The target is the 8.4 kDa cro protein: MTSIAPPLPDASATTIEALIQDCGGVSVVARALKLSRQSVWEWLERGRLPWSELDGRTQYAPVLAGMQRELSLSVDDIRRIGLTI

The starting binder is an antibody Fv: VH: QVQLQESGPGLVKPSETLSLTCTVSGYSISGVGAWGWIRQPPGKGLEWIGSIFAFGPTIYNPSLKTRVTISVDTSKNQFSLKLSSVTAADTAVYYCARILALSEDPEDGDSPAIDIWGQGTMVTVSS VL: QSALTQPPSASGSPGQSVTISCTGTSSDIGDSNYVSWYQQHPGKAPKLMIYEDSKRASGVPDRFSGSKSGNTASLTVSGLQAEDEADYYCSSEAGSVLLVFGGGTKLTVL

The two are predicted to dock like this:
């Protein structure tokens, strides 16, 4: 058996779950951002980054952009995941 | 201190476009925050129209989404509302606002509140 | 759906306490969404009173307090004064970054 599904580069198709997994998973992301695992889980439950990331109070998306292994989403793409635009 | 002031025509004809501008003073519109429009029909409650985020997209109330555009002019430190195809139901006081996630705890990033409101401007839709 | 439910009116005498409720679904209020409260005097813009369920905005007297239990948020005004006569609105996030308001409560000071 081989993996044949490449990562999806389209921001409209990418989920927070797919991004977090590509960044190394919940525990790795939580450690990198100095957050509890519960906070990262809440992003997965909501399907988006928090309000504070959109209004600019936090800068999680730049860190996540640098942690991607197969994906190549921009900071702006990451901030838009899960939003109904 | 930060102030928001609405400006624009107070009377709009049915089927035309309502157009308002909010001028922000004492704070850069490119700074932390989201910038929103809220309206209130006479004697009625508050209705959020939409918000434009400093570091994110523009989000609209689904009930208005097909008719509304919010935009920013950073050179004038202003943001605007356009609402197309107006009817008498669009008669209201229109407020511009700043919205922030106000919690001091970075773990609580989903705590938005409207901390600054404009004075409000009445827009009447009438022939 | 997604509308927050407030009683249309509430009243109390000077010096008493009055509590205004704001009820939504678990997705509107519950543990996952913070509630804010706004006071509006006639002909004026609303003013932020409470954010993050229970934190008072700058300059708000400590006789205003907020709380949340289950899907219901509450604003309590103690030591009721004449200037507290106003309309009060709750607000929260509905769904993904969508703001909603309650229908408003007219507080009358008898």
């Amino acid at each position: 058996m081989t993996s044949i599904a490449p990562p999806l580069p389209d921001a409209s198709a990418t989920t927070i779950e797919a991004l977090i997994q590509d960044c190394g998973g919940v525990s790795v992301v939580a450690r990198a951002l100095k957050l509890s695992r519960q906070s990262v889980w809440e992003w997965l439950e909501r399907g988006r980054l928090p309000w504070s990331e959109l209004d600019g109070r936090t800068q999680y998306a730049p860190v996540l952009a640098g942690m991607q292994r197969e994906l190549s989403l921009s900071v702006d793409d990451i901030r838009r995941i899960g939003l109904t635009i | 201190q930060v102030q928001l002031q609405e400006s624009g025509p107070g009377l709009v004809k049915p089927s035309e476009t309502l157009s308002l501008t909010c001028t922000v003073s004492g704070y850069s519109i490119s700074g932390v925050g989201a910038w929103g429009w809220i309206r209130q029909p006479p004697g009625k409650g508050l209705e959020w129209i939409g918000s434009i985020f400093a570091f994110g997209p523009t989000i609209y109330n689904p009930s208005l989404k097909t008719r509304v555009t919010i935009s920013v002019d950073t050179s004038k430190n202003q943001f605007s509302l356009k609402l197309s195809s107006v009817t008498a139901a669009d008669t209201a006081v229109y407020y511009c606002a700043r919205i922030l996630a106000l919690s001091e705890d970075p773990e609580d990033g989903d705590s938005p509140a409207i901390d600054i409101w404009g004075q409000g401007t009445m827009v009447t839709v009438s022939s | 759906q997604s509308a927050l439910t407030q009683p249309p009116s509430a009243s109390g005498s000077p010096g008493q306490s009055v509590t205004i409720s704001c009820t939504g679904t678990s997705s509107d209020i519950g543990d996952s969404n913070y509630v804010s409260w706004y006071q509006q005097h006639p002909g004026k813009a609303p003013k932020l009173m409470i954010y993050e369920d229970s934190k008072r905005a700058s300059g708000v007297p400590d006789r205003f307090s907020g709380s949340k239990s289950g899907n219901t948020a509450s604003l309590t005004v103690s030591g009721l004064q004449a200037e507290d006569e106003a309309d009060y609105y709750c607000s929260s996030e509905a769904g993904s970054v969508l703001l909603v308001f309650g229908g408003g409560t007219k507080l009358t000071v008898l």

The site centers on the target's helical stretch from Trp51 to Asp55 and the adjoining Gly56 and Arg57. Around it lie Arg46 and Arg48, Ser36 and Ser39, and the hydrophobic Leu83 and Ile85. Numbering is sequential along each chain; binder residues carry a chain label, and unlabeled residues are the target's. All structures and outcomes here are computed, not measured.

## Mutant 1

With heavy-chain A34R, A101N and P106L engineered in, the target is predicted to find this a far looser partner. The original heavy-chain Ala101 nestles against Ser52, its backbone hydrogen-bonding to Asp55 and Arg57. Larger side chains may crowd the site, but the mutant has no reliable pose to confirm it.

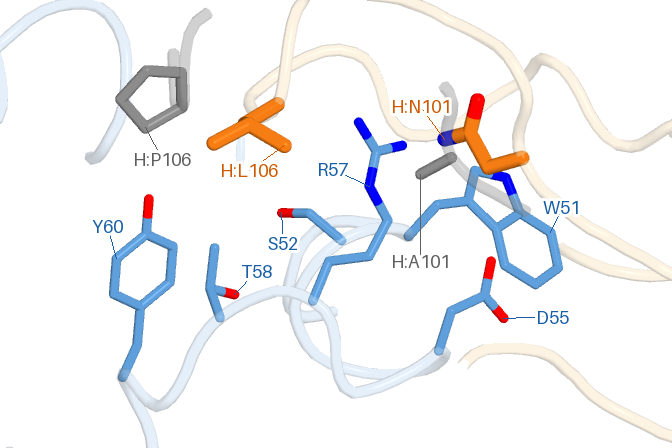
Heavy-chain A101N and P106L near Ser52, Asp55, Arg57 and Tyr60, with old side chains gray, new ones orange and target residues blue. Dashes in these pictures mark polar contacts in a single prediction; the text follows the consensus of the predictions, so the two can differ.

## Mutant 2

Heavy-chain G33F, E104F and G109R with light-chain S32A make for a much worse predicted binder than the current lead, still the starting design. Both glycines make backbone-to-backbone hydrogen bonds, heavy-chain Gly33 with Asp55 and heavy-chain Gly109 with Trp51 and Ser52. Such close approaches may leave little room for side chains, though the new pose is uncertain.

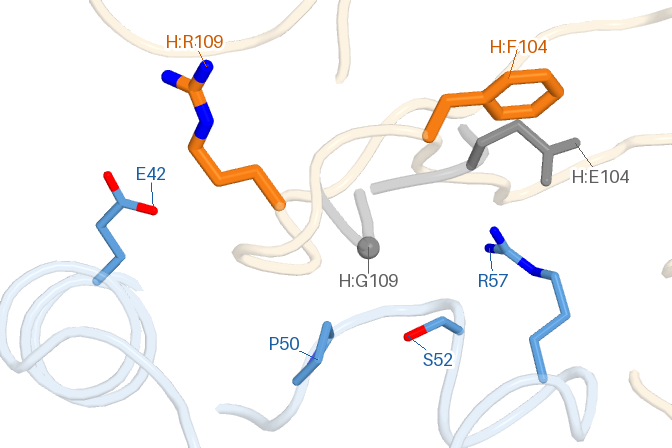
Heavy-chain G109R and E104F near Pro50, Ser52 and Arg57.

## Mutant 3

Given heavy-chain L100G, S103G and G109A, the binder is expected to bind worse, with no settled placement. Two new glycines could loosen CDR-H3 where its backbone holds Arg57, and even a methyl group at position 109 might crowd Ser52.

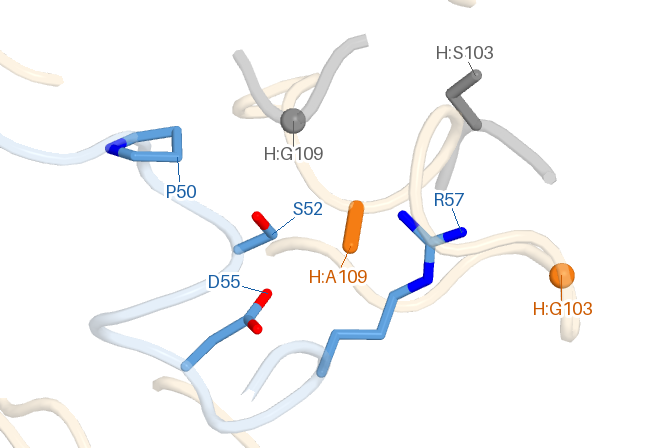
Heavy-chain G109A and S103G laid onto the earlier design's pose, near Pro50, Ser52 and Arg57.

## Mutant 4

After heavy-chain V32Y, G33S, F55Y and E107D, predicted binding is worse than the current lead's. Originally, heavy-chain Val32 lies along Asp55, Gly56 and Arg57, while heavy-chain Phe55 meets Gly56 and Arg79. Added bulk around Gly56 is a possible cause, but the model cannot place this mutant with confidence.

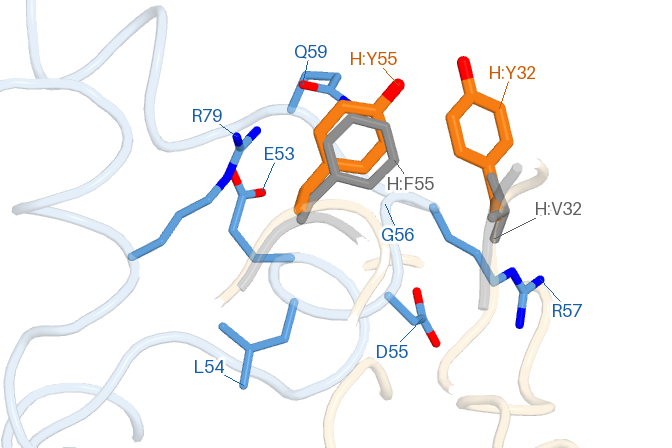
Heavy-chain F55Y and V32Y near Asp55, Gly56, Arg57 and Arg79.

## Mutant 5

Heavy-chain F55I, G56R and P106T with light-chain S96T yield a binder predicted to grip far less firmly. The ring contacting Arg79 is removed, and a positive charge goes in near Arg80. Either could hurt; without a dependable pose, both are conjecture.

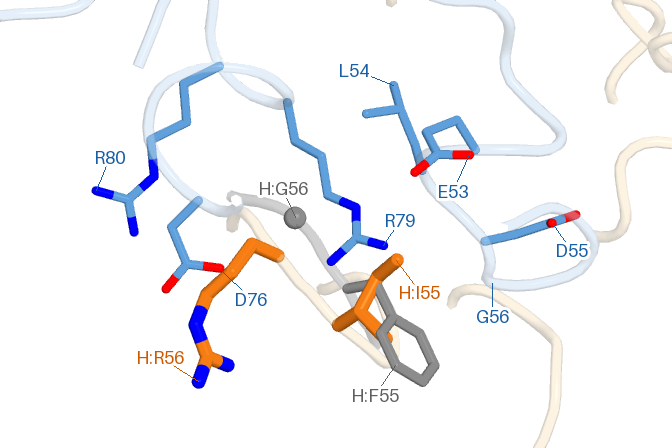
Heavy-chain F55I and G56R near Leu54, Arg79 and Arg80.

## Mutant 6

With heavy-chain V32K and I99R plus light-chain V97Y, the complex is predicted to form far less readily, and its geometry is unresolved. Heavy-chain Ile99 and light-chain Val97 normally flank Trp51. Charge and bulk probably suit that hydrophobic pocket poorly, and the lysine may repel Arg57.

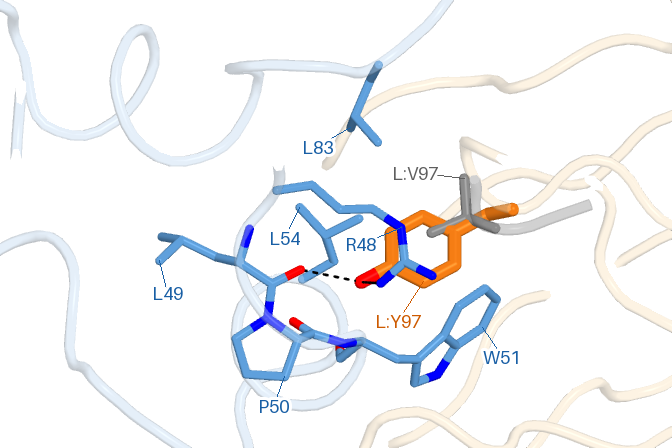
Light-chain V97Y near Arg48, Trp51 and Leu83.

## Mutant 7

Introduce heavy-chain G31Y, G33K, L102N and G109L, and the target is expected to find a much looser partner. No trustworthy pose emerges. The glycines that bond to Asp55, Trp51 and Ser52 again acquire side chains, which may push the backbones apart.

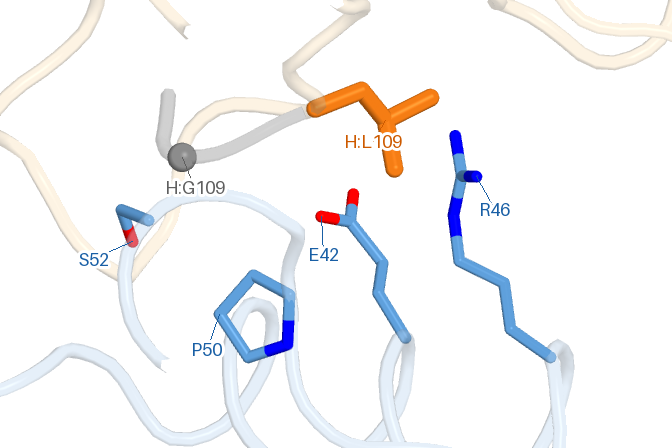
Heavy-chain G109L laid onto the earlier design's pose, near Arg46, Pro50 and Ser52.

## Mutant 8

Heavy-chain L100F makes for an essentially unchanged binder in the prediction. Leucine and phenylalanine alike only graze Asp55, so the ring apparently adds little. Heavy-chain Val32 loses contact with Asp55, and light-chain Val97 with Leu83. The starting design remains the current lead.

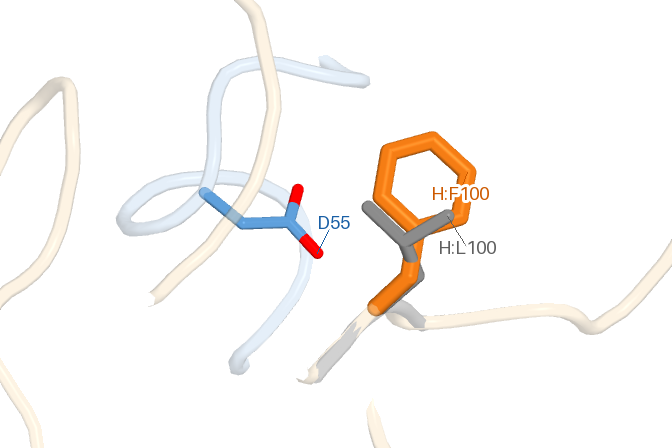
Heavy-chain L100F beside Asp55.

## Mutant 9

Given heavy-chain A54H, the binder is predicted to bind better. Alanine hardly reaches Leu54 and Asp55, whereas histidine hydrogen-bonds to the Leu54 backbone and rests against Asp55 and Gly56, apparently filling unused space. Its neighbor, heavy-chain Phe55, gives up its own Leu54 bond and trades Gly56 for Arg80. This becomes the current lead.

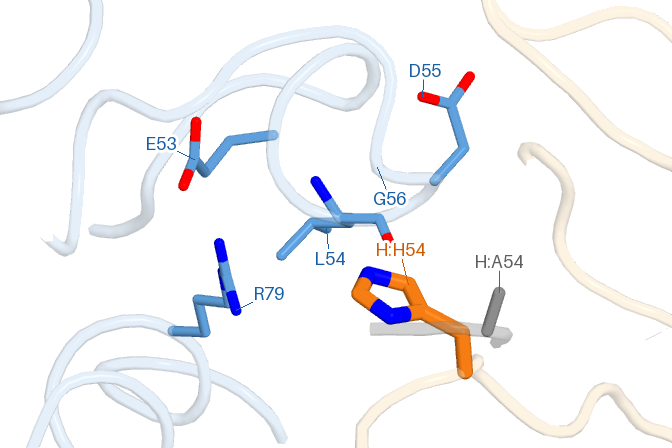
Heavy-chain A54H near Leu54, Asp55 and Gly56.

## Mutant 10

After heavy-chain V32P, F53L and E107D with light-chain S32Y, computed binding is better than the current lead's. The tyrosine keeps serine's backbone bond to Arg46 and adds contact with Glu42, Glu45 and Arg46. The shorter aspartate leaves Leu35 but retains the bonds to Ser36 and Ser39, adding one from its backbone to Ser39. Proline still covers Gly56 and Arg57, and leucine still meets Trp51.

The four share the credit and are carried forward. E107D was also in mutant 4, so it is evidently tolerated in the right company.

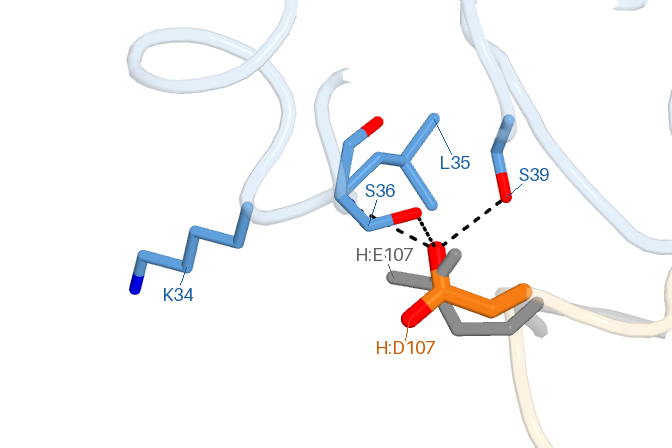
Heavy-chain E107D near Leu35, Ser36 and Ser39.

## Mutant 11

Heavy-chain I59L, I99M and S103T with light-chain S96P yield a far weaker predicted grip. The heavy-chain replacements keep their contacts with Ile85, Trp51 and Arg57, but proline loses serine's hydrogen bond to the Gly82 backbone. Light-chain Glu93 and Val97 also lose interactions with Trp51, suggesting that a disturbed CDR-L3 contributes.

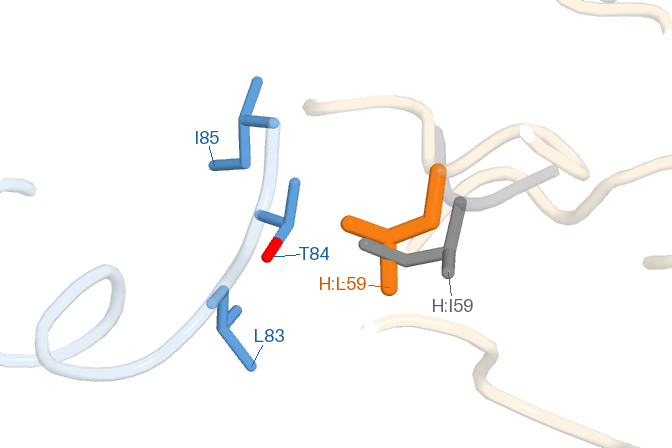
Heavy-chain I59L near Leu83, Thr84 and Ile85.

## Mutant 12

With heavy-chain P32I, G33E, L102F and P112K, the modeled complex forms much less readily and has no well-defined arrangement. A carboxylate replaces the glycine bonded to Asp55, inviting repulsion, and lysine replaces a proline lying against Trp51. Both are plausible liabilities.

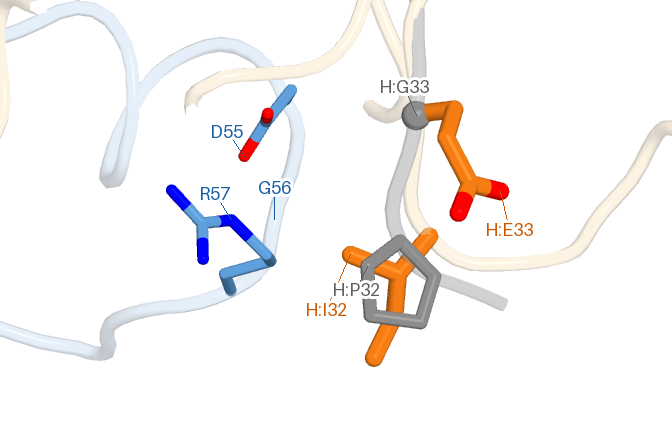
Heavy-chain P32I and G33E near Asp55, Gly56 and Arg57.

## Mutant 13

With heavy-chain A101S built in, the target is predicted to find a tighter partner. Serine preserves alanine's contacts with Trp51 and Ser52 and its backbone bonds to Asp55 and Arg57, while the hydroxyl adds a hydrogen bond to Asp55. A small donor seems to suit this acidic spot. Farther away, heavy-chain Lys65 regains its bond to Ile85, and light-chain Asn33 its bond to Arg46. This is now the current lead.

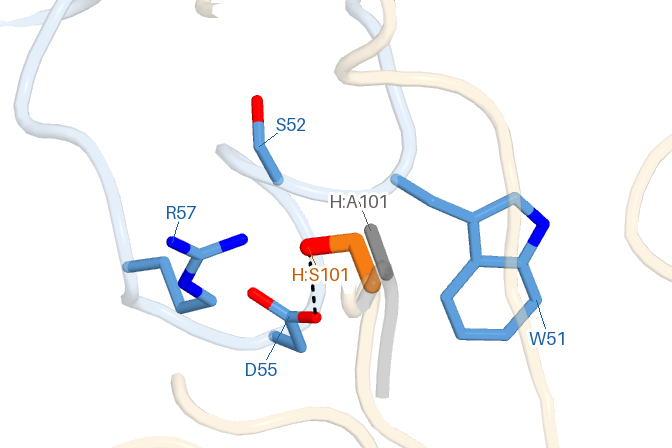
Heavy-chain A101S near Trp51, Ser52, Asp55 and Arg57.

## Mutant 14

Heavy-chain P57A and S103D with light-chain L98T make for a better predicted binder. Alanine largely withdraws from Arg80, which heavy-chain Phe55 now contacts. Aspartate keeps the backbone bond to Arg57 and may complement its charge, although no salt bridge appears. Neither residue at light-chain 98 steadily touches the target. The contacts do not clearly explain the gain, but all three are kept.

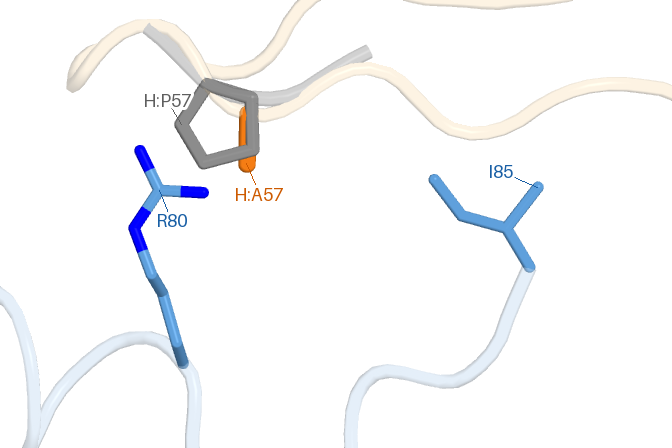
Heavy-chain P57A near Arg80 and Ile85.

## Mutant 15

Given heavy-chain L53K, T58P and E104D, the binder is expected to bind far worse. Lysine puts a charge where leucine meets Trp51 and Leu54, and proline may distort CDR-H2. The pose is too uncertain to test either idea.

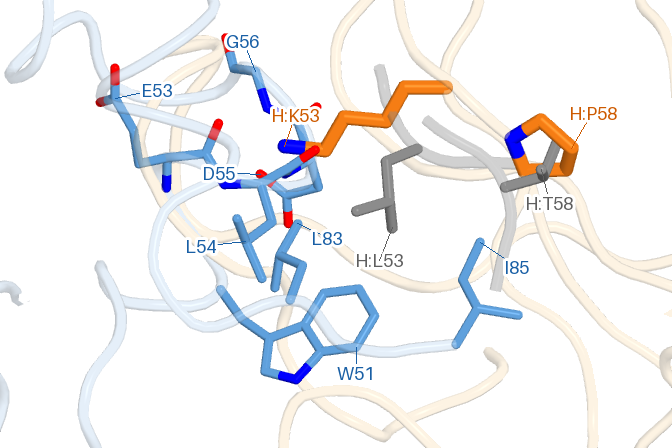
Heavy-chain L53K and T58P laid onto the earlier design's pose, near Trp51, Leu54 and Ile85.

## Mutant 16

After heavy-chain H54N with light-chain N33Q and E93R, predicted binding is worse than the current lead's. Asparagine preserves histidine's contacts, but glutamine loses the hydrogen bond to Arg46. The likeliest cause is the charge reversal: light-chain Glu93 forms salt bridges with Arg46 and Arg48 and a hydrogen bond with Trp51, whereas arginine faces like charges.

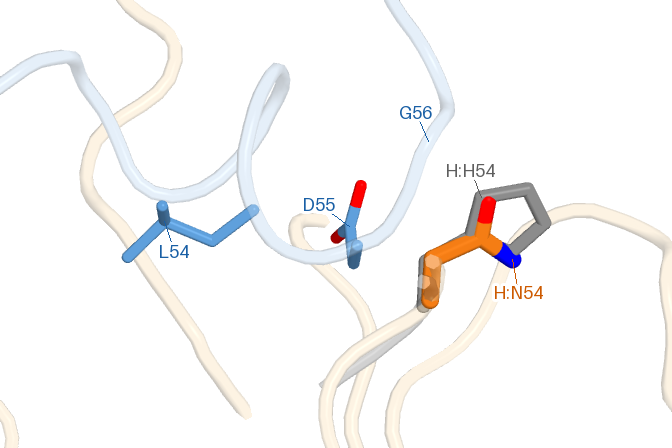
Heavy-chain H54N near Leu54, Asp55 and Gly56.

## What the target wants

The best design is mutant 14: VH: QVQLQESGPGLVKPSETLSLTCTVSGYSISGPGAWGWIRQPPGKGLEWIGSILHFGATIYNPSLKTRVTISVDTSKNQFSLKLSSVTAADTAVYYCARILSLDEDPDDGDSPAIDIWGQGTMVTVSS VL: QSALTQPPSASGSPGQSVTISCTGTSSDIGDYNYVSWYQQHPGKAPKLMIYEDSKRASGVPDRFSGSKSGNTASLTVSGLQAEDEADYYCSSEAGSVTLVFGGGTKLTVL

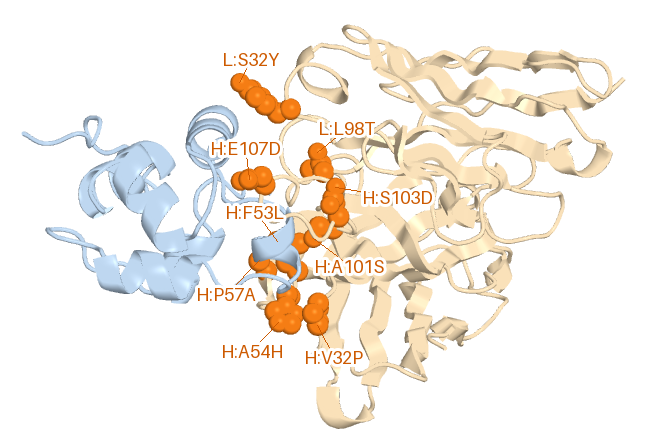
The final complex, with target pale blue, binder pale orange and side chains that differ from the start as orange spheres.

It carries heavy-chain V32P, F53L, A54H, P57A, A101S, S103D and E107D, plus light-chain S32Y and L98T. Its predicted binding is far better than the starting design's, and its interface is confidently modeled.

The predictions favor a nonpolar pocket for Trp51, built from heavy-chain Leu53, Ile99 and Pro112 and light-chain Val97. Arg46 and Arg48 call for carboxylates, supplied by heavy-chain Asp110 and light-chain Glu93. Heavy-chain Asp107 provides acceptors for Ser36 and Ser39, while light-chain Tyr32 lays a ring across Glu42, Glu45 and Arg46. The only gains traceable to single substitutions are polar side chains beside Asp55: heavy-chain His54 and Ser101.

The predictions also favor keeping heavy-chain Gly33 and Gly109, since every mutant replacing either fares worse. Positive charge near the target's arginines and charged side chains in the Trp51 pocket look best avoided, though these cautions all rest on combined substitutions.